Designing a nanobody against a DUF3572 family protein

The target is a DUF3572 family protein from Sphingosinicellaceae, possibly a single domain of it.

Target sequence: MGQGGHERTAPPAEGAANEAWDVLMLRALAVIVAEEHLRSRFLALTGYTPHDLVARAGRPDLRHAVADFLAGHEPDLRFVAARLGLEPRRLCAPC

The binder is a 119-residue nanobody, numbered sequentially rather than by an antibody scheme.

Starting sequence: QVKLQESGGGLVQPGESLTLSCAVSVRLPNILLSGWYRQAPGKQREMVASISSEGTTKYLDSVKGRFTVSRDNTKNTVKLQMNSLKPEDTAIYYCNAVGTYDGILGEYWGQGTQVTVSS

Predicted starting complex, target first:
Amino acid sequence: MGQGGHERTAPPAEGAANEAWDVLMLRALAVIVAEEHLRSRFLALTGYTPHDLVARAGRPDLRHAVADFLAGHEPDLRFVAARLGLEPRRLCAPC
Amino acid sequence: QVKLQESGGGLVQPGESLTLSCAVSVRLPNILLSGWYRQAPGKQREMVASISSEGTTKYLDSVKGRFTVSRDNTKNTVKLQMNSLKPEDTAIYYCNAVGTYDGILGEYWGQGTQVTVSS
């Protein structure tokens, strides 16, 4: 028996097919920051300050924080994925 | 506001070179990632080259050794040197940047420039 549909290529969304995870997390952070309600929840959950979003945006710890944020709340994951034109799984494999 | 403007596209013969430039209309004090994407008719958009704030570059496998992404001294311009062009490089090329402006992280795209390599 072959593997199920989870491993099949989904129809492409507007994003680039070859984008690396670190690029996607940075682009996702830009979406989160742009939406006031997501930005507020992100800061509250992670403990970062608004200054950190400017000063630390390119750091690995912030990319991991984005991944954890998206994995922890499906409506936010779906919102960010839609804005990037991607399937939610591209931003959160265990989802 | 922030605008990205591509230039340098055009029609060339196989084996020739082009340099694409992307000018940013205002200085972004903290560009974290910039680069080039391309899309041919009927194909998915693909990332061609990126350059990080630390100078780390990444390339699409099919362009490695032929294309070079760089940032100029002012960091207001990102360039893509395209050598040994092939018909399969024909596409609209888009400049992209992720950075901060007025204390807010954002993503910005140019409108695209056509590159056509005749067969």

The site on the target is a mostly hydrophobic helical surface that includes Val23, Leu26, Leu29, Ala30, Leu53 and Val54. Charged Asp22 and Arg27 sit alongside, with loops at the edges. All structures and binding effects here are calculated by computer, not measured. Each variant is built on and compared with the best design so far, called the reference.

1. Is the G103M variant a weaker or stronger partner for the target? Result: apparently neither, as predicted binding is about the same. Gly103 in CDR3 only grazes the target's Val54, and methionine merely brushes target His51 and Val54. The extra side chain seems to find little to grip, and the reference stands.

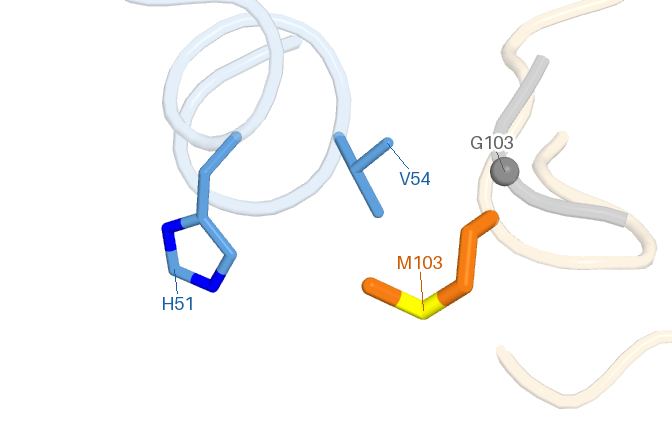
G103M near target His51 and Val54, with the old side chain in gray, the new one in orange and target residues in blue. Each close-up shows one of several predicted models, with close polar atoms joined by dashes; some don't hold up in repeat predictions, and the text doesn't count them.

2. Does L32F/L33P/V98D render the binder less effective? Result: yes, far less effective in the prediction. In the reference, Leu32 and Leu33 of CDR1 and Val98 of CDR3 all lean on target Leu26. The variant cannot be placed reliably. A charge beside that leucine or a proline constraining CDR1 could be responsible, but the swaps are not tested separately.

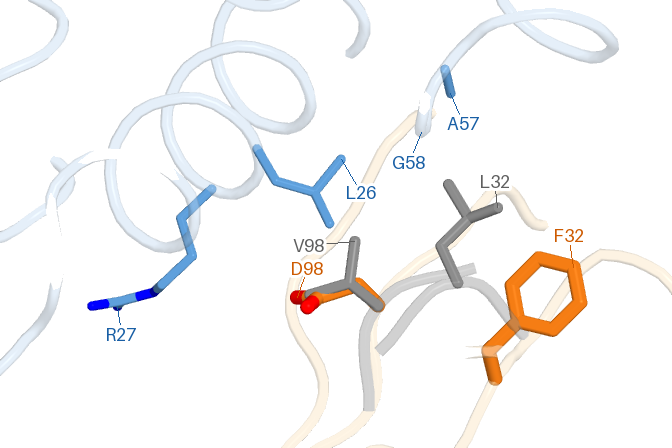
L32F and V98D laid onto the reference pose, near target Leu26, Arg27, Ala57 and Gly58.

3. Would E107W likely compromise the binder's hold? Result: yes, the predicted hold weakens. Glu107 in CDR3 lies against target Arg27 and forms a salt bridge with it. Tryptophan is bulky and uncharged, and the model no longer settles on a binding position, which suggests that the charge pair matters.

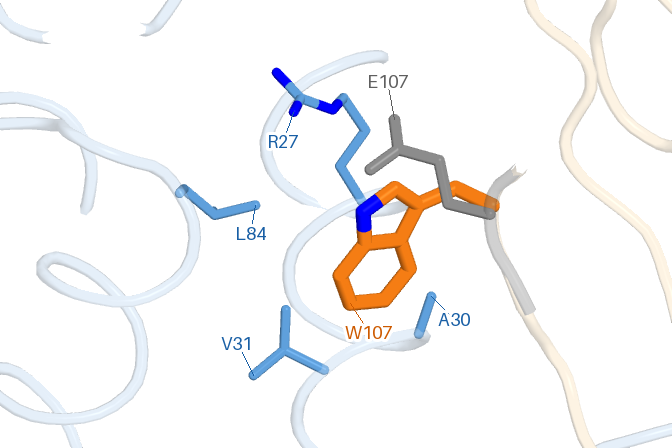
E107W laid onto the reference pose, near target Arg27, Ala30, Val31 and Leu84.

4. Is the K58R variant a weaker or stronger partner? Result: stronger, the model suggests. Lys58 in CDR2 forms a salt bridge with target Asp22, and arginine keeps it while the binder shifts position. Arginine's broad, flat charged group may meet the carboxylate at a better angle. This variant becomes the reference.

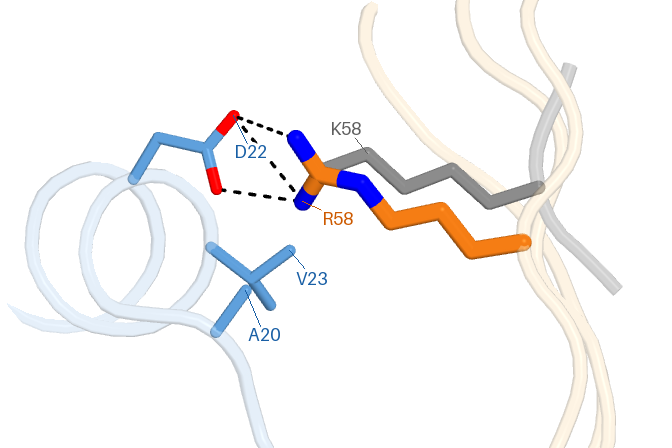
K58R beside target Ala20, Asp22 and Val23.

5. Does G103R/L105W/E107M make the binder less effective? Result: yes, predicted binding drops sharply. These CDR3 swaps put a charge near target Val54, enlarge the leucine that rests on target Leu29, Ala30 and Ala57, and remove the acid paired with target Arg27. No dependable pose emerges. Crowding and the missing charge pair are both plausible causes.

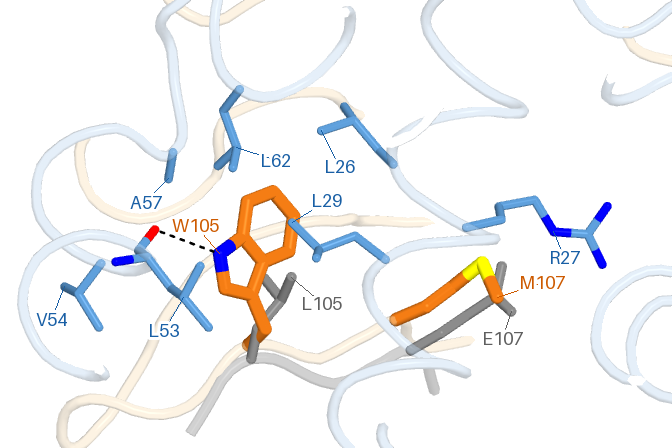
L105W and E107M with target Leu26, Arg27, Leu29, Leu53, Val54, Ala57 and Leu62.

6. Would R58L/I104F/E107A compromise the hold? Result: yes, severely, according to the model. The binder gives up the charges that pair with target Asp22 and Arg27, and its docking becomes uncertain. Ile104 in CDR3 only skims target Val33 and Val54, so the lost salt bridges are the likelier explanation, though phenylalanine could contribute.

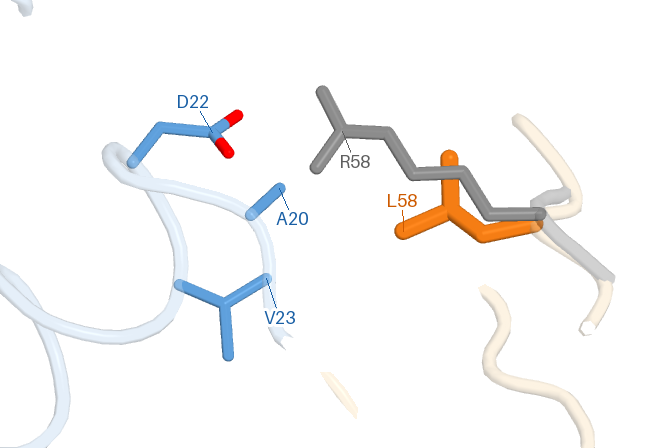
R58L laid onto the reference pose, near target Ala20, Asp22 and Val23.

7. Is the L28F/L32F/L105I variant a weaker or stronger partner? Result: weaker, by prediction. Binder position 28 in CDR1 makes no lasting contact with either side chain. As the pose shifts, Ile105 keeps target Leu29 and Ala30 and exchanges Ala57 for Leu53 and Val54. Phe32 retains target Ala57, but both it and the binder's unchanged Val98 lose target Leu26. Uncovering that leucine may be the cost.

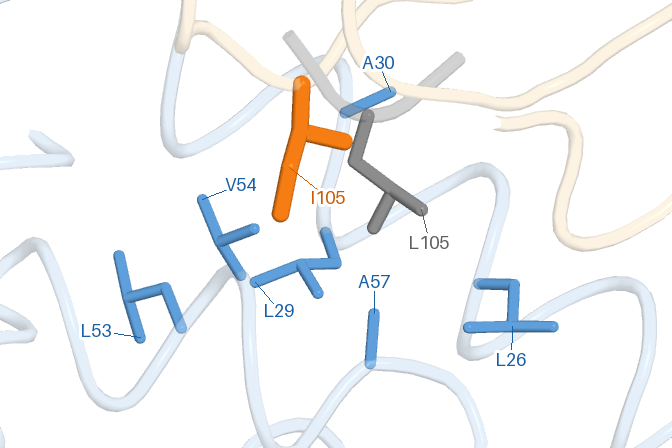
L105I among target Leu26, Leu29, Ala30, Leu53, Val54 and Ala57.

8. Does L32Y render the binder less effective? Result: yes, less effective in the model. Leu32 contacts target Leu26 and Ala57. Tyrosine keeps Ala57 and adds a hydrogen bond to the backbone of target Val54, but lets go of Leu26. Here the new bond apparently does not repay the lost packing.

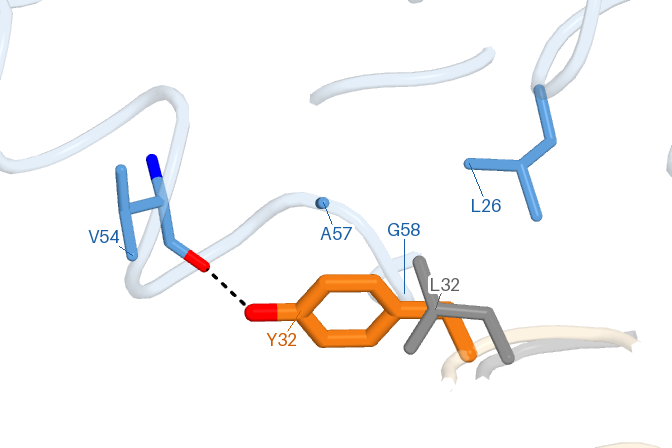
L32Y near target Leu26, Val54, Ala57 and Gly58.

9. Would S53G/V98I/L105I compromise the hold? Result: unlikely; the hold is predicted to tighten. Ile98, one carbon larger than valine, keeps target Leu26 and also reaches Arg27. Ile105 stays on target Leu29 and Ala30 while trading Ala57 for Leu53. Binder position 53 in CDR2 has no persistent contact before or after. A snugger hydrophobic fit is plausible, although no single swap can take the credit. All three enter the new reference.

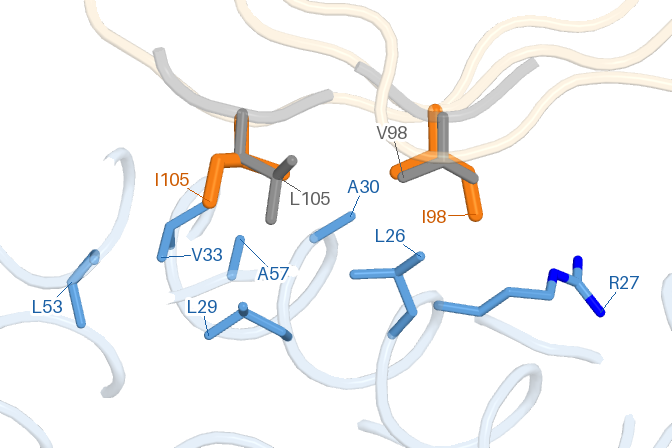
L105I and V98I with target Leu26, Arg27, Leu29, Ala30, Val33, Leu53 and Ala57.

10. Is the L33D/I98V/I105V variant a weaker or stronger partner? Result: much weaker, the prediction says. The binder shifts, and each swapped position loses reach: Asp33 keeps target Val23 but drops Leu26, Val98 drops target Arg27, and Val105 drops target Leu53. Thinner packing and an acid on a greasy surface could both hurt.

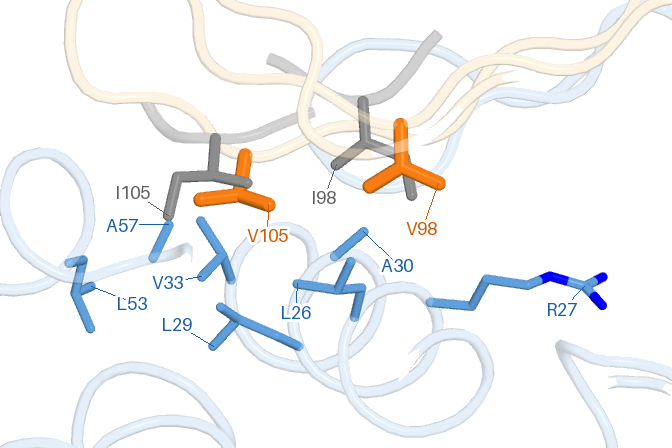
I105V and I98V with target Leu26, Arg27, Leu29, Ala30, Val33, Leu53 and Ala57.

11. Does T100S make the binder less effective? Result: no, it is predicted to be about equally effective. Thr100 in CDR3 sits against target Val54, and serine does too. Threonine's extra methyl group seems dispensable, but removing it brings no clear gain, so the reference keeps it.

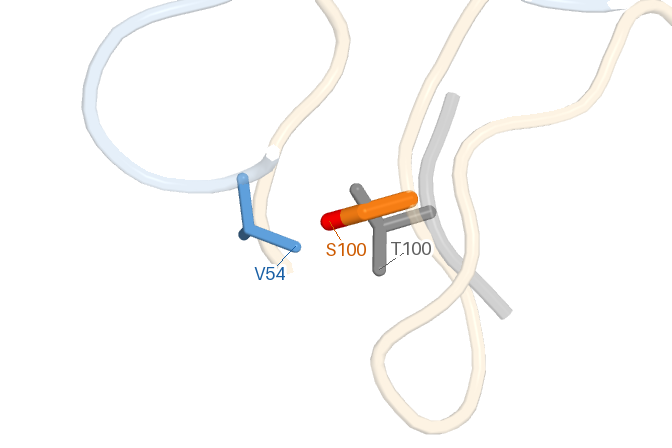
T100S beside target Val54.

12. Would L32S/I98L/I104V compromise the hold? Result: yes, the computed hold is far weaker. Leu98 preserves the contacts with target Leu26 and Arg27, and Val104 still just brushes target Val33. Small, polar Ser32 keeps target Ala57 but loses Leu26. The pose also shifts, with the binder's Ile105 losing target Ala30 and gaining Val33. Serine is a reasonable suspect, though it is not isolated.

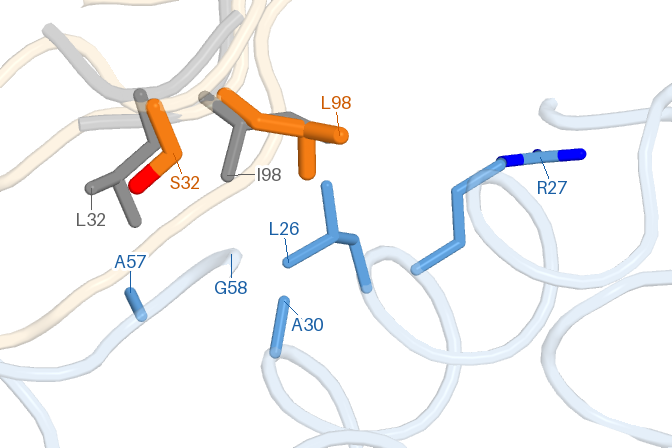
I98L and L32S near target Leu26, Arg27, Ala30, Ala57 and Gly58.

13. Is the L33G variant a weaker or stronger partner? Result: far weaker in the model. Leu33 covers target Val23 and Leu26, whereas glycine holds on to neither. A backbone hydrogen bond between framework Arg45 and target Ala17 also disappears. This lone swap suggests that the leucine supports the interface beyond its immediate neighbors.

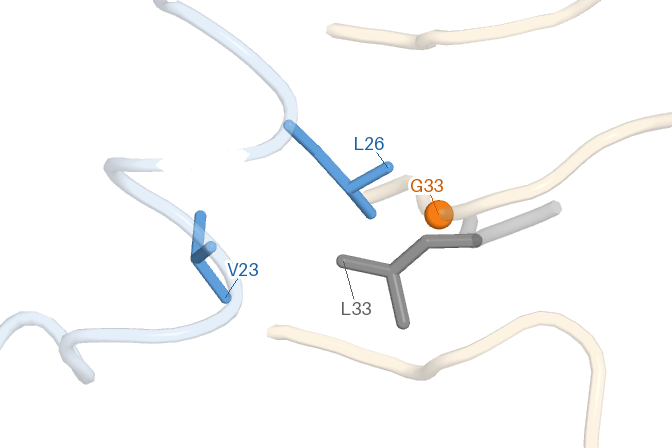
L33G near target Val23 and Leu26.

14. Does G103R render the binder less effective? Result: no, predicted binding is essentially unchanged. Like glycine, arginine makes only glancing contact with target Val54, and it is not carried forward. This tolerance points toward L105W or E107M as the trouble in variant 5, although the reference has changed since then.

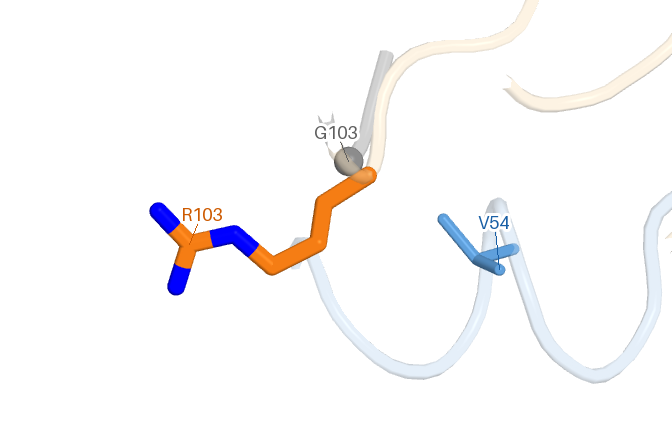
G103R beside target Val54.

15. Would L32Y compromise the hold of the current reference? Result: unlikely; the modelled hold tightens. As in variant 8, tyrosine hydrogen-bonds to the backbone of target Val54, but now it keeps both of leucine's partners, target Leu26 and Ala57. Framework Arg45 also gains a hydrogen bond to the backbone of target Pro12. The intervening S53G/V98I/L105I swaps may seat the binder so that the ring can pack and bond at once. Tyr32 joins the reference.

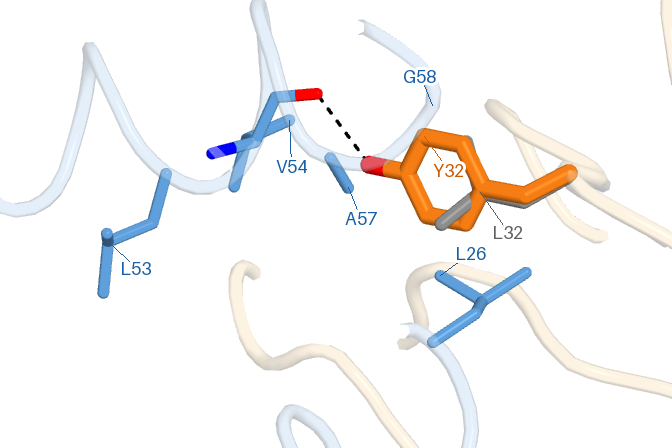
L32Y among target Leu26, Leu53, Val54, Ala57 and Gly58.

16. Is the I105S variant a weaker or stronger partner? Result: much weaker, by prediction. Ile105 nestles among target Leu29, Ala30, Leu53 and Val54. With serine, the model finds no convincing arrangement, probably because a short polar side chain leaves that hydrophobic patch unfilled. The reference keeps isoleucine.

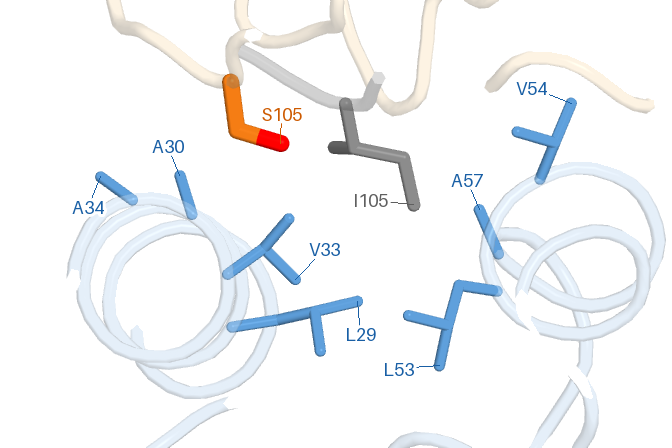
I105S among target Leu29, Ala30, Val33, Ala34, Leu53, Val54 and Ala57.

The best design overall is variant 15, which carries L32Y/S53G/K58R/V98I/L105I. It is predicted to bind far better than the starting nanobody, with a confidently modelled interface.

Final sequence: QVKLQESGGGLVQPGESLTLSCAVSVRLPNIYLSGWYRQAPGKQREMVASISGEGTTRYLDSVKGRFTVSRDNTKNTVKLQMNSLKPEDTAIYYCNAIGTYDGIIGEYWGQGTQVTVSS

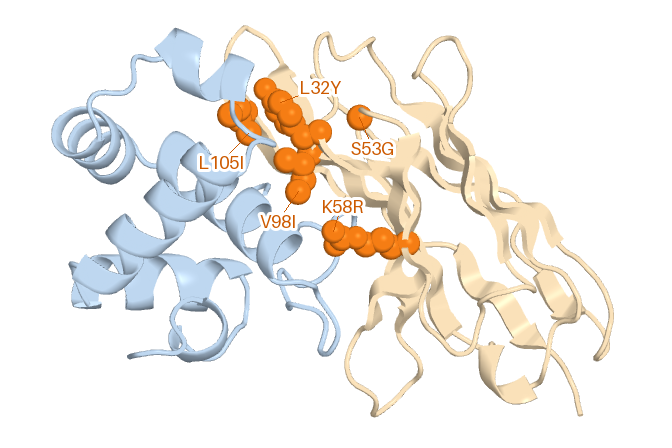
The final complex, with the target in pale blue, the binder in pale orange and the side chains that differ from the start as orange spheres.

So what does this target want? The predictions favor hydrophobic cover along its helices: binder Leu33 on target Val23, Ile98 on target Leu26 and Arg27, and Ile105 among target Leu29, Ala30, Leu53 and Val54. At binder position 32, tyrosine is favored when it can bond to the target's Val54 backbone while staying on Leu26.

They also favor complementary charges, with binder Arg58 facing target Asp22 and binder Glu107 facing target Arg27. The framework adds support in the model, as Tyr37, Arg45, Met47, Tyr94 and Trp109 meet the target's loop between Pro11 and Glu19, though none of these is varied here.

Binder position 103 tolerates long side chains and position 100 accepts serine, without predicted benefit. The changes to avoid, on these predictions, are small or polar replacements at binder positions 33 and 105, removal of the salt bridges, and swaps that pull position 32 off target Leu26.